# Tuning a nanobody against an LprI family lysozyme inhibitor

The target is a lysozyme inhibitor LprI family protein from Pseudomonadota.

Target sequence: MGAILPVQPSHAAGFDCKYAKTQVEHLICAQPELSRLDDQVKVLYDKIQGETAGRDGETGEWRDPMAKEQTHWRETVRDRCQDAACLKSAYVARIAAMKKNWADALDPEDR

Starting nanobody, numbered sequentially like the target: QVQLVESGGGLVQAGGSLRLSCAASGFTSSNAEIGWYRQAPGKEREFVAAIWVSRDSTYYADSVKGRFTISRDNAKNTVYLQMNSLKPEDTAVYYCAVREFLNTYGGEYYDYWGQGTQVTVSS

Computed backbone of the complex, before any changes:
């Protein structure tokens, strides 16, 4: 009886998979390789945001260029994928681009 | 539940010092900014200083640079605002606030505010 429902290993995407809503998000959560790639993006995102987000000293205006860039990539690249192969390519390219374009915000071991 | 408990306000002579404390707890993410804002009577709330929890990056309003220092005690989950060389213009209610970023990395966040503590600088 207890073997009817498969017990899958915990797949730790960088977002909480119980809130996955789209087919893309379900694919990311269902495939360990995509979940690992998403975790890598999460690690890079948090480090880059922590170094680049902030407030203007004169106006107090919040600036968060990493959040803007990530939203743009998600909407125009990741979420336009229709299968896992597309997603893998998109993530590999995204990770490389983040390391190249934001190298100044990353420690050497993260580049 | 995020909880913010402010203390340390009071009355001080111009040129004096005060240290404000904010006990800030209940975040589920280390990706958060803790800061101080102030509001003088008849004015809009304005940014004073902030610290990024995960990297200890600090930011200051131009009007307080060199006089105020924000710091964090990891062991107590407490953020401090050391205010030196106080001026009558620093008189305001000071609010602790937390911006906690969601694990969606789309820049989504919730802001949480303390109740405020009065700082009065007499000339």
């Amino acid at each position: 009886m207890g073997a009817i429902l498969p017990v899958q290993p915990s797949h730790a995407a960088g977002f909480d998979c119980k809130y996955a809503k789209t087919q893309v998000e379900h694919l990311i959560c269902a495939q360990p390789e995509l979940s690992r790639l998403d975790d890598q993006v999460k690690v890079l995102y948090d480090k880059i945001q922590g170094e680049t987000a902030g407030r203007d000293g004169e106006t107090g205006e919040w600036r968060d260029p990493m959040a803007k860039e990530q939203t743009h990539w998600r909407e125009t690249v990741r979420d336009r994928c229709q299968d896992a192969a597309c997603l893998k390519s998109a993530y590999v390219a995204r990770i490389a681009a983040m390391k190249k374009n934001w190298a100044d915000a990353l420690d050497p071991e993260d580049r | 539940q995020v909880q913010l408990v402010e203390s340390g306000g009071g009355l001080v002579q111009a040129g004096g010092s005060l240290r404000l404390s904010c006990a800030a707890s209940g975040f589920t993410s280390s990706n958060a900014e803790i800061g101080w804002y102030r509001q003088a009577p008849g004015k809009e709330r304005e940014f004073v200083a902030a610290i990024w929890v995960s990297r200890d990056s600090t930011y200051y309003a131009d009007s307080v640079k060199g006089r105020f220092t924000i710091s964090r005690d990891n062991a107590k989950n407490t953020v401090y605002l050391q205010m030196n060389s106080l001026k009558p213009e620093d008189t305001a209610v000071y609010y602790c606030a937390v911006r906690e970023f969601l694990n969606t990395y789309g820049g989504e966040y919730y802001d949480y505010w303390g109740q405020g503590t009065q700082v009065t600088v007499s000339s």

All structures and binding effects here are computed estimates that only experiments could confirm.

## Round 1: Trp33, Ala55, Glu59

The binder gets tryptophan in place of Glu33, alanine in place of Arg55 and glutamate in place of Tyr59. The old residues respectively form salt bridges with target Arg55 and Glu51 and hydrogen-bond to target Ala53's backbone. Does predicted binding improve or worsen?

It worsens greatly, with no reliable pose. Losing both salt bridges is a plausible cause.

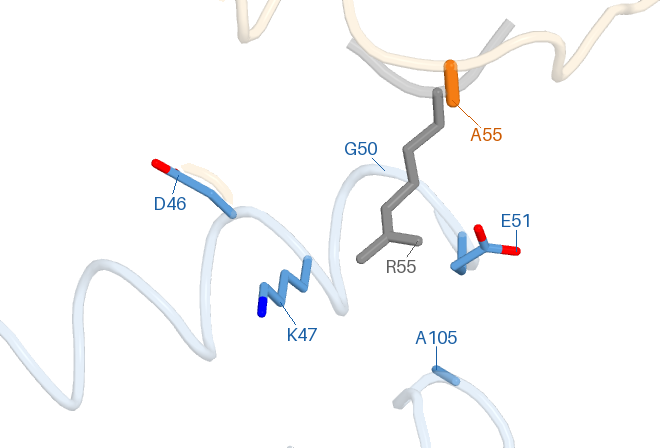
Alanine in place of binder Arg55, overlaid on the earlier pose near target Lys47 and Glu51, with old side chains gray, new ones orange and target residues blue. Dashes in these pictures mark polar contacts in a single prediction; the discussion ignores those that don't recur across predictions.

## Round 2: Pro57, Gly99, Leu101

Next come proline in place of Ser57, glycine in place of Arg99 and leucine in place of Phe101. Ser57 grazes target Gly50, Arg99 sits near the like-charged target Arg55, and Phe101 rests on target Trp62. Is predicted binding stronger or weaker?

Weaker. The pose is uncertain, so contacts cannot explain why.

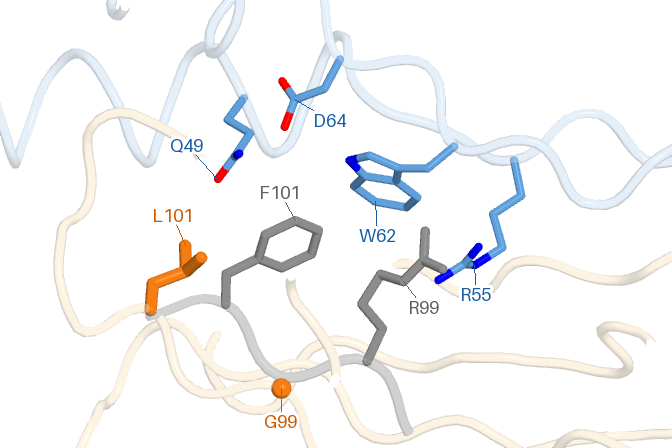
Binder Leu101 and Gly99 near target Arg55 and Trp62.

## Round 3: Ser31, Ser55, Ala106

This round puts serine in place of both Asn31 and Arg55, and alanine in place of Gly106. Asn31 hydrogen-bonds to target Asp46 and Gln49, Arg55 pairs with target Glu51, and Gly106's backbone bonds to target Thr71. What's the verdict?

Unfavourable, with weaker predicted binding and no dependable pose. The serines may be too short to keep the polar contacts.

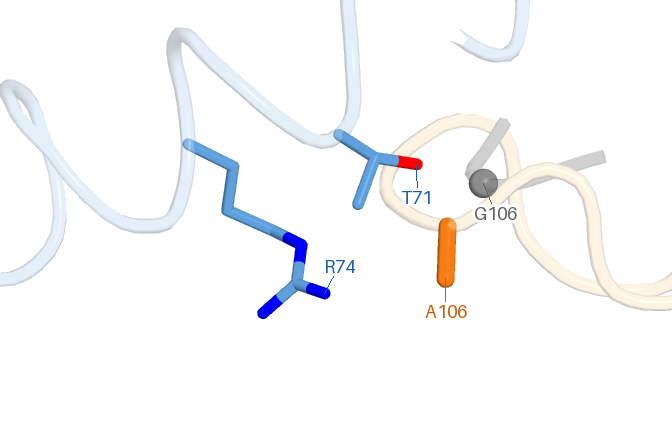
Alanine in place of binder Gly106, near target Thr71 and Arg74.

## Round 4: His33, Leu103, Arg105

Take histidine in place of Glu33, leucine in place of Asn103 and arginine in place of Tyr105. Glu33 pairs with target Arg55, Asn103 hydrogen-bonds to target Lys42, and Tyr105 lies against target Gly14, Lys42, Tyr45 and Gln70 while bonding to Asp38. How would you rate these mutations?

Very harmful, the prediction suggests. No convincing pose emerges, perhaps because two separate anchors change together.

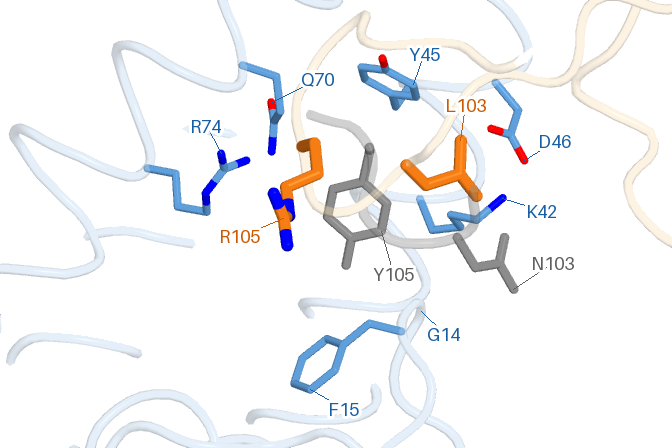
Binder Arg105 and Leu103, overlaid on the earlier pose near target Lys42 and Tyr45.

## Round 5: Thr33, Leu106

How would threonine in place of Glu33, the partner of target Arg55, and leucine in place of Gly106, bonded to target Thr71, change the interaction?

They are predicted to weaken it. The pose is unresolved, but threonine cannot supply the salt bridge.

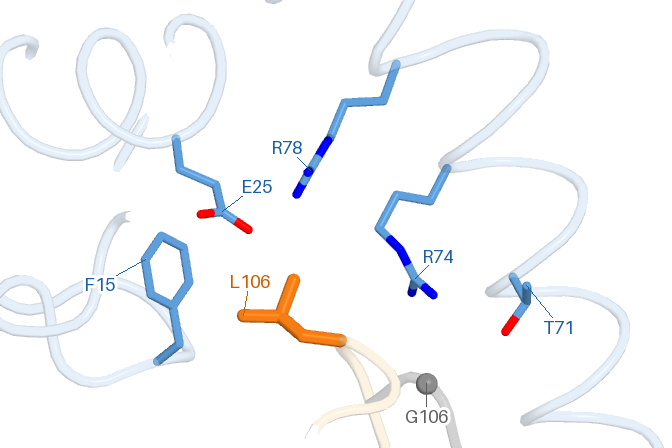
Leucine in place of binder Gly106, near target Phe15, Thr71 and Arg74.

## Round 6: Asp33, Lys99

Now comes aspartate in place of Glu33, with lysine in place of Arg99. Both old residues lie near target Arg55, and Glu33 also touches target Trp62. Does the modelled binder hold on any differently?

Not really, so the baseline stays. Asp33 keeps the salt bridge, Lys99 only brushes target Arg55 and Trp62, and binder Ala50 now meets that arginine. Preserving both charges probably explains the tie.

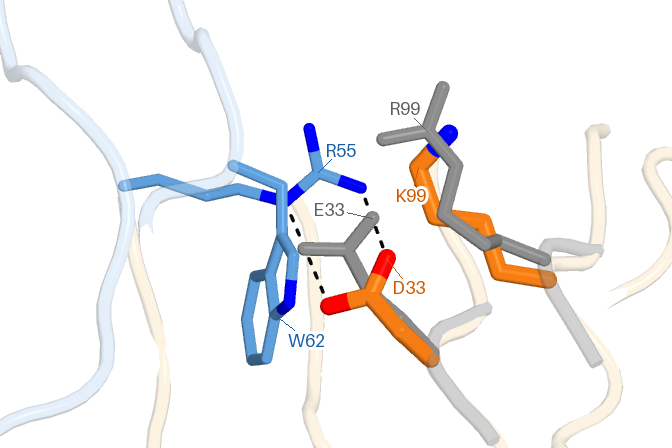
Binder Asp33 and Lys99 near target Arg55 and Trp62, with the old binder overlaid on the new pose.

## Round 7: Trp99, Ser103, Asp106

The binder takes tryptophan in place of Arg99, serine in place of Asn103 and aspartate in place of Gly106. The originals neighbour target Arg55, Lys42 and Thr71, respectively. Does predicted binding improve or worsen?

It worsens. Without a trustworthy pose, the cause stays open.

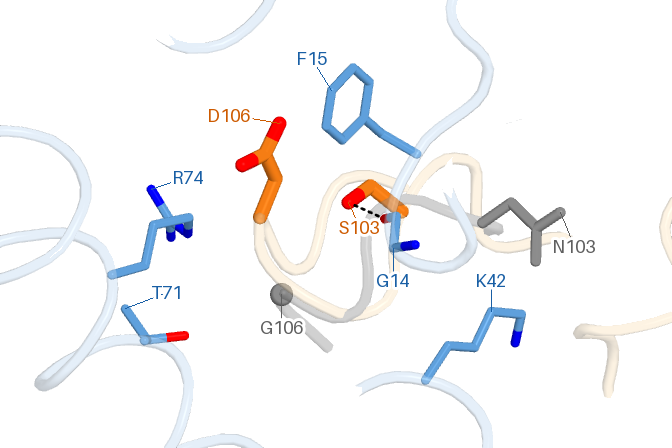
Binder Ser103 and Asp106 near target Lys42, Thr71 and Arg74.

## Round 8: Trp99, Leu105

Tryptophan in place of Arg99, near target Arg55, returns with leucine in place of Tyr105, which spans target Asp38, Lys42 and Tyr45. Should we expect stronger or weaker binding?

Weaker, with an uncertain pose. Leucine lacks tyrosine's broad ring and hydroxyl, though Trp99 may share the blame.

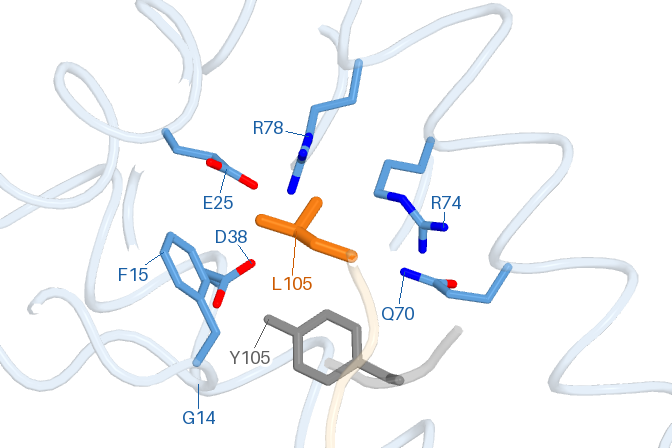
Leucine in place of binder Tyr105, overlaid on the earlier pose near target Asp38 and Gln70.

## Round 9: Gly31, Tyr52, Leu55

Consider glycine in place of Asn31, tyrosine in place of Trp52 and leucine in place of Arg55. Asn31 bonds to target Asp46 and Gln49, Trp52 covers target Gln49, Gly50, Ala53 and Trp62, and Arg55 pairs with target Glu51. What's the verdict?

Unfavourable: predicted binding drops and no pose is credible. Stripping polar groups from this acidic helix's partners may contribute.

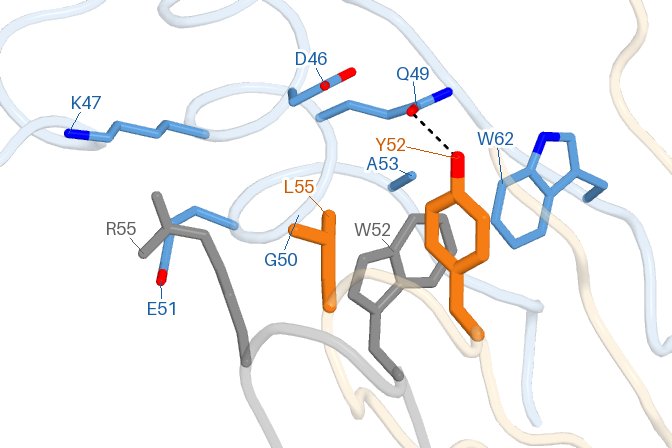
Binder Leu55 and Tyr52 near target Gly50, Glu51 and Trp62.

## Round 10: Lys55, Ser104

Here the binder has lysine in place of Arg55, which contacts target Lys47, Gly50 and Glu51, and serine in place of Thr104, which skims target Arg74. How do these mutations rate?

Beneficial in the prediction, and they become the baseline. Lys55 bonds to target Asp46's backbone and rests on Gly50, while Ser104 grazes target Phe15. Binder Asp62 no longer crowds target Glu58, possibly easing repulsion, though neither mutation can be credited alone.

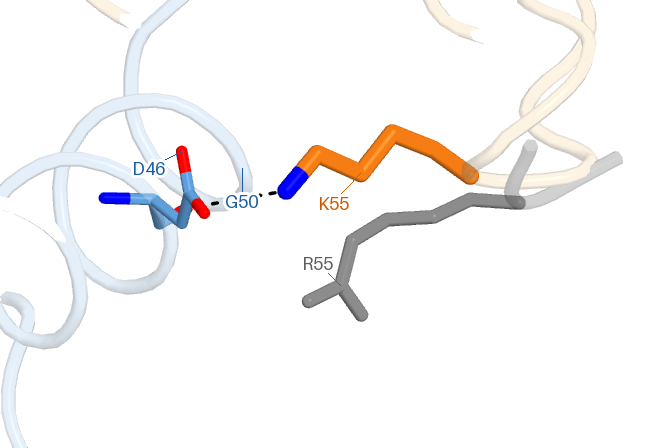
Lysine in place of binder Arg55 near target Asp46 and Gly50, with the old binder overlaid on the new pose.

## Round 11: Trp33, Met52

Glu33 pairs with target Arg55, and both it and Trp52 touch target Trp62. How would tryptophan in place of Glu33 and methionine in place of Trp52 change the interaction?

They would weaken it sharply, by prediction, leaving no reliable pose. Losing a salt bridge and an aromatic surface together is the likely reason.

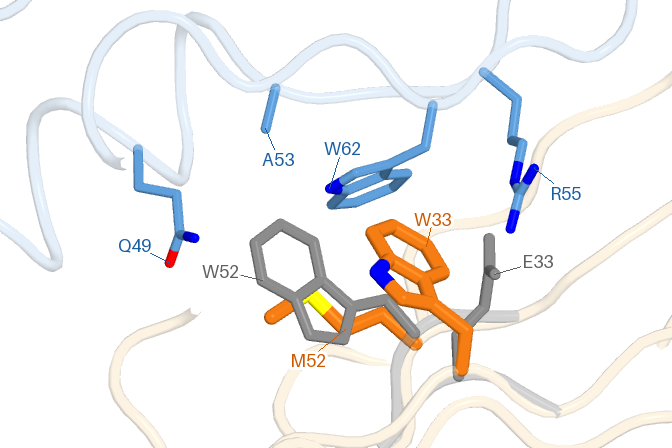
Binder Trp33 and Met52, overlaid on the earlier pose near target Arg55 and Trp62.

## Round 12: Arg55, Lys57, Tyr106

Swap in arginine in place of Lys55, lysine in place of Ser57 and tyrosine in place of Gly106. Lys55 contacts target Asp46 and Gly50, Ser57 has no steady partner, and Gly106 bonds to target Thr71. Does the modelled grip differ?

Yes, it holds better, and all three carry forward. Arg55 keeps the lysine's contacts. Lys57 bonds to target Gly50's backbone and pairs with Glu51, while Tyr106 lies against target Phe15 and Arg74 and bonds to Glu25 and Arg78. Binder Ser104's backbone also bonds to target Tyr45. The gain probably comes from engaging more surface.

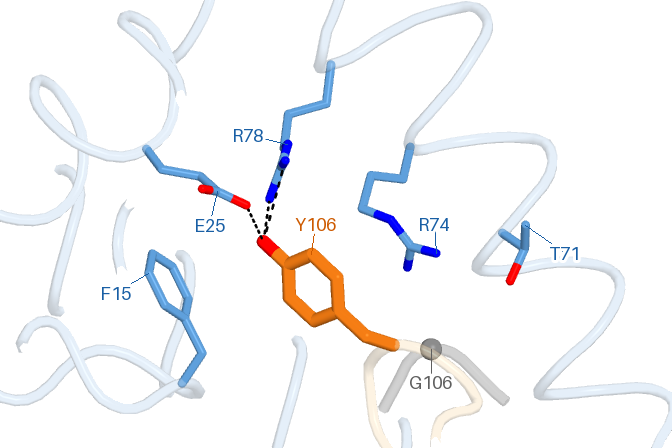
Tyrosine in place of binder Gly106, among target Phe15, Glu25, Arg74 and Arg78.

## Round 13: Gly99, Arg105

Next is glycine in place of Arg99, still near target Arg55, with arginine in place of Tyr105, now contacting target Gly14, Asp38, Val41, Lys42, Tyr45, Gln70 and Arg74. Does predicted binding improve or worsen?

It worsens. Gly99 makes no lasting contact. Arg105 pairs with target Asp38 but loses Val41 and Gln70 and sits near the positive Lys42, which may outweigh the new salt bridge.

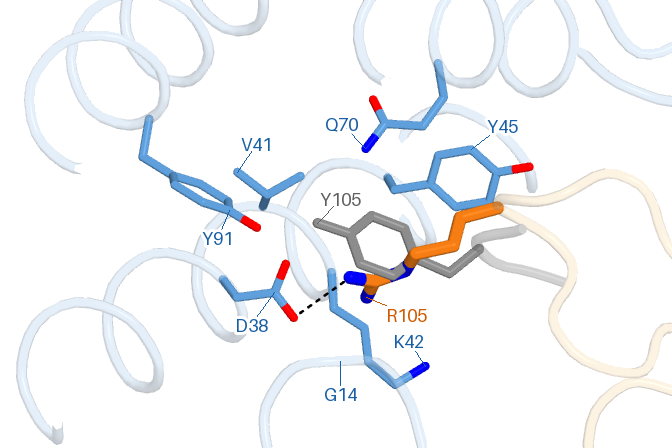
Arginine in place of binder Tyr105, near target Asp38, Lys42 and Tyr45.

## Round 14: Val33, Val105

With valine in place of both Glu33, paired with target Arg55, and Tyr105, bonded to target Asp38, is predicted binding stronger or weaker?

Weaker. Val33 touches only target Trp62, and Val105 only target Lys42, Tyr45 and Gln70. Small nonpolar side chains apparently cannot replace the charge and reach of the originals.

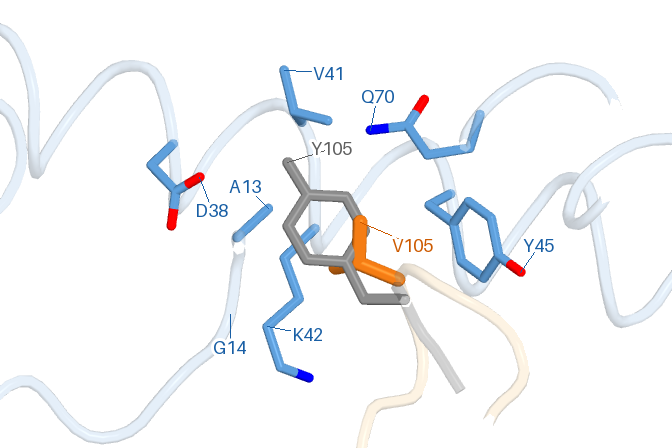
Valine in place of binder Tyr105, near target Lys42, Tyr45 and Gln70.

## Round 15: Lys99, Gln105, Ser106

Try lysine in place of Arg99, glutamine in place of Tyr105 and serine in place of Tyr106. Arg99 neighbours target Arg55, while the tyrosines cover target Tyr45, Phe15 and their surroundings. What's the verdict?

Unfavourable, with weaker computed binding. Lys99 touches target Trp62 but remains near Arg55. Gln105 keeps target Tyr45, Gln70 and Arg74 but loses Asp38, and Ser106 makes only glancing contacts. The missing rings probably matter most.

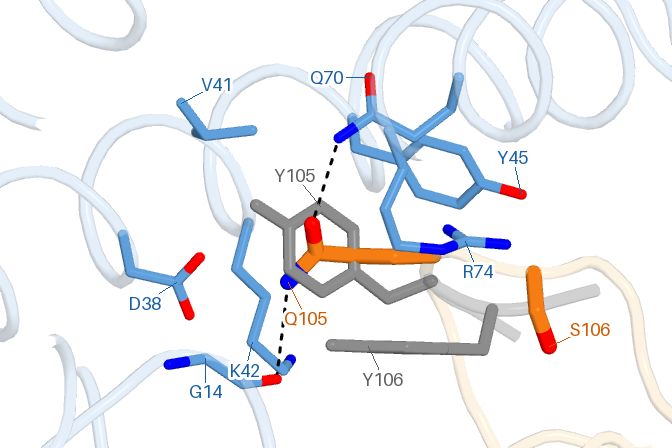
Binder Gln105 and Ser106 near target Tyr45, Gln70 and Arg74.

## Round 16: Ile52, Lys55, Val101

This variant has isoleucine in place of Trp52, lysine in place of Arg55 and valine in place of Phe101. Both rings rest on target Trp62, and Arg55 bonds to target Asp46's backbone. How would you rate it?

Very harmful, as modelled. Ile52 and Lys55 scarcely reach the target, Val101 has no steady contact, and binder Glu33 loses its packing. Since an earlier baseline tolerates Lys55, thinner cover around target Trp62 seems the likelier cause.

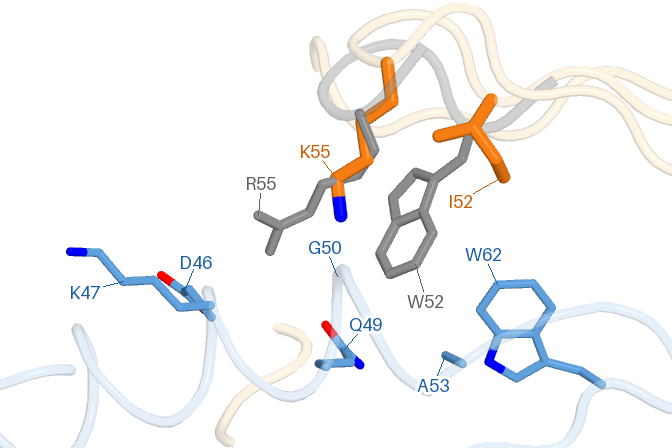
Binder Ile52 and Lys55 near target Asp46, Gly50 and Trp62.

## Round 17: Lys55, Val59, Ser106

Lysine in place of Arg55 now comes with valine in place of Tyr59 and serine in place of Tyr106. The originals hydrogen-bond to target Asp46, Ala53, and Glu25 plus Arg78, respectively. How would the interaction change?

It is predicted to weaken greatly. Lys55 pairs with target Glu51, which binder Lys57 releases. Val59 touches only target Arg55, and Ser106 has just a backbone bond to target Thr71. Losing both tyrosines' packing and hydrogen bonds likely dominates.

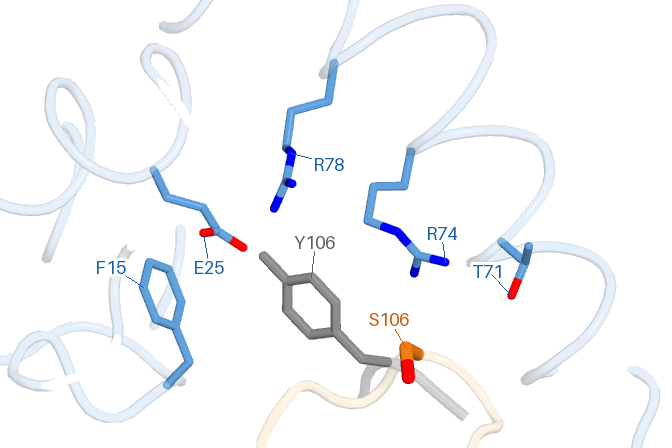
Serine in place of binder Tyr106, near target Phe15, Thr71 and Arg74.

## Round 18: Leu99, Met101

Swap in leucine in place of Arg99, near target Arg55, and methionine in place of Phe101, against target Trp62. Does the modelled binder hold on any differently?

Yes, it holds better and becomes the baseline. Both new side chains press on target Trp62, and binder Ser104 adds hydrogen bonds to target Tyr45 and Gln49, although links to target Glu51 and Glu25 disappear. Trading charge repulsion for nonpolar packing plausibly helps, but the two mutations are not tested separately.

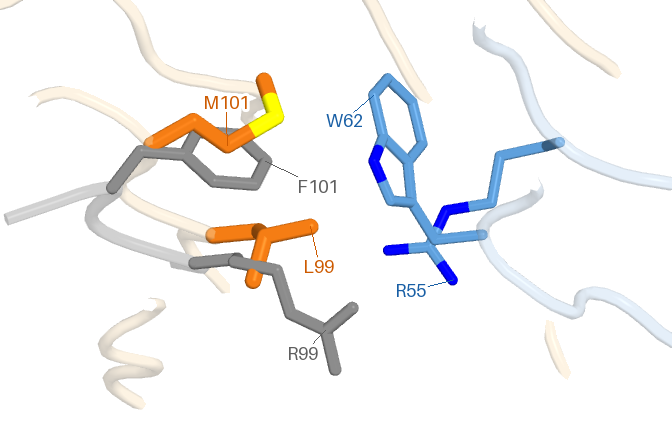
Binder Leu99 and Met101 near target Arg55 and Trp62.

## The resulting design

The best design comes from round 18. It carries Lys57, Leu99, Met101, Ser104 and Tyr106, and is predicted to bind far better than the start, with a confidently modelled interface.

Final sequence: QVQLVESGGGLVQAGGSLRLSCAASGFTSSNAEIGWYRQAPGKEREFVAAIWVSRDKTYYADSVKGRFTISRDNAKNTVYLQMNSLKPEDTAVYYCAVLEMLNSYYGEYYDYWGQGTQVTVSS

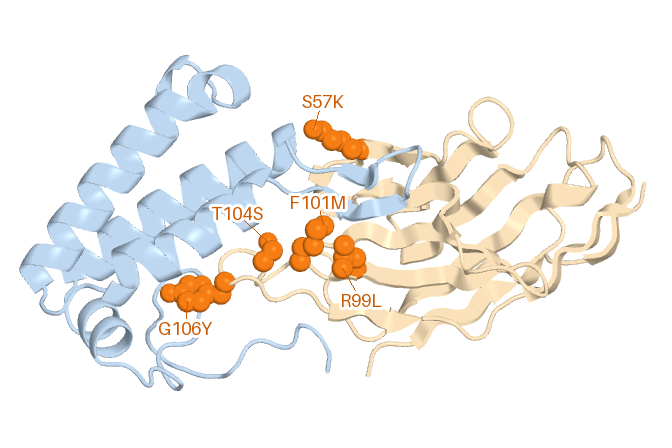
The whole final complex, target pale blue and binder pale orange, with side chains that differ from the start as orange spheres.

## What this target wants

The predictions favour an acid at binder position 33, facing target Arg55 alongside binder Tyr37 and Phe47. Around target Trp62 they favour substantial nonpolar cover from binder Trp52, Leu99, Met101 and Tyr109.

Along the target's Asp46 to Ala53 stretch, they favour long basic side chains at binder 55 and 57 and tyrosine at 59, all bonding to target backbone. The salt bridge to target Glu51 appears dispensable. Tyrosines at binder 105 and 106 combine broad packing with hydrogen bonds to target Asp38 and Arg78, while Ser104 bonds to target Tyr45 and Gln49.

The predictions argue against removing the acid at binder 33 or the positive charge at 55, shrinking Trp52, or replacing the tyrosines at 59, 105 and 106. Because every round combines mutations, these preferences remain inferences.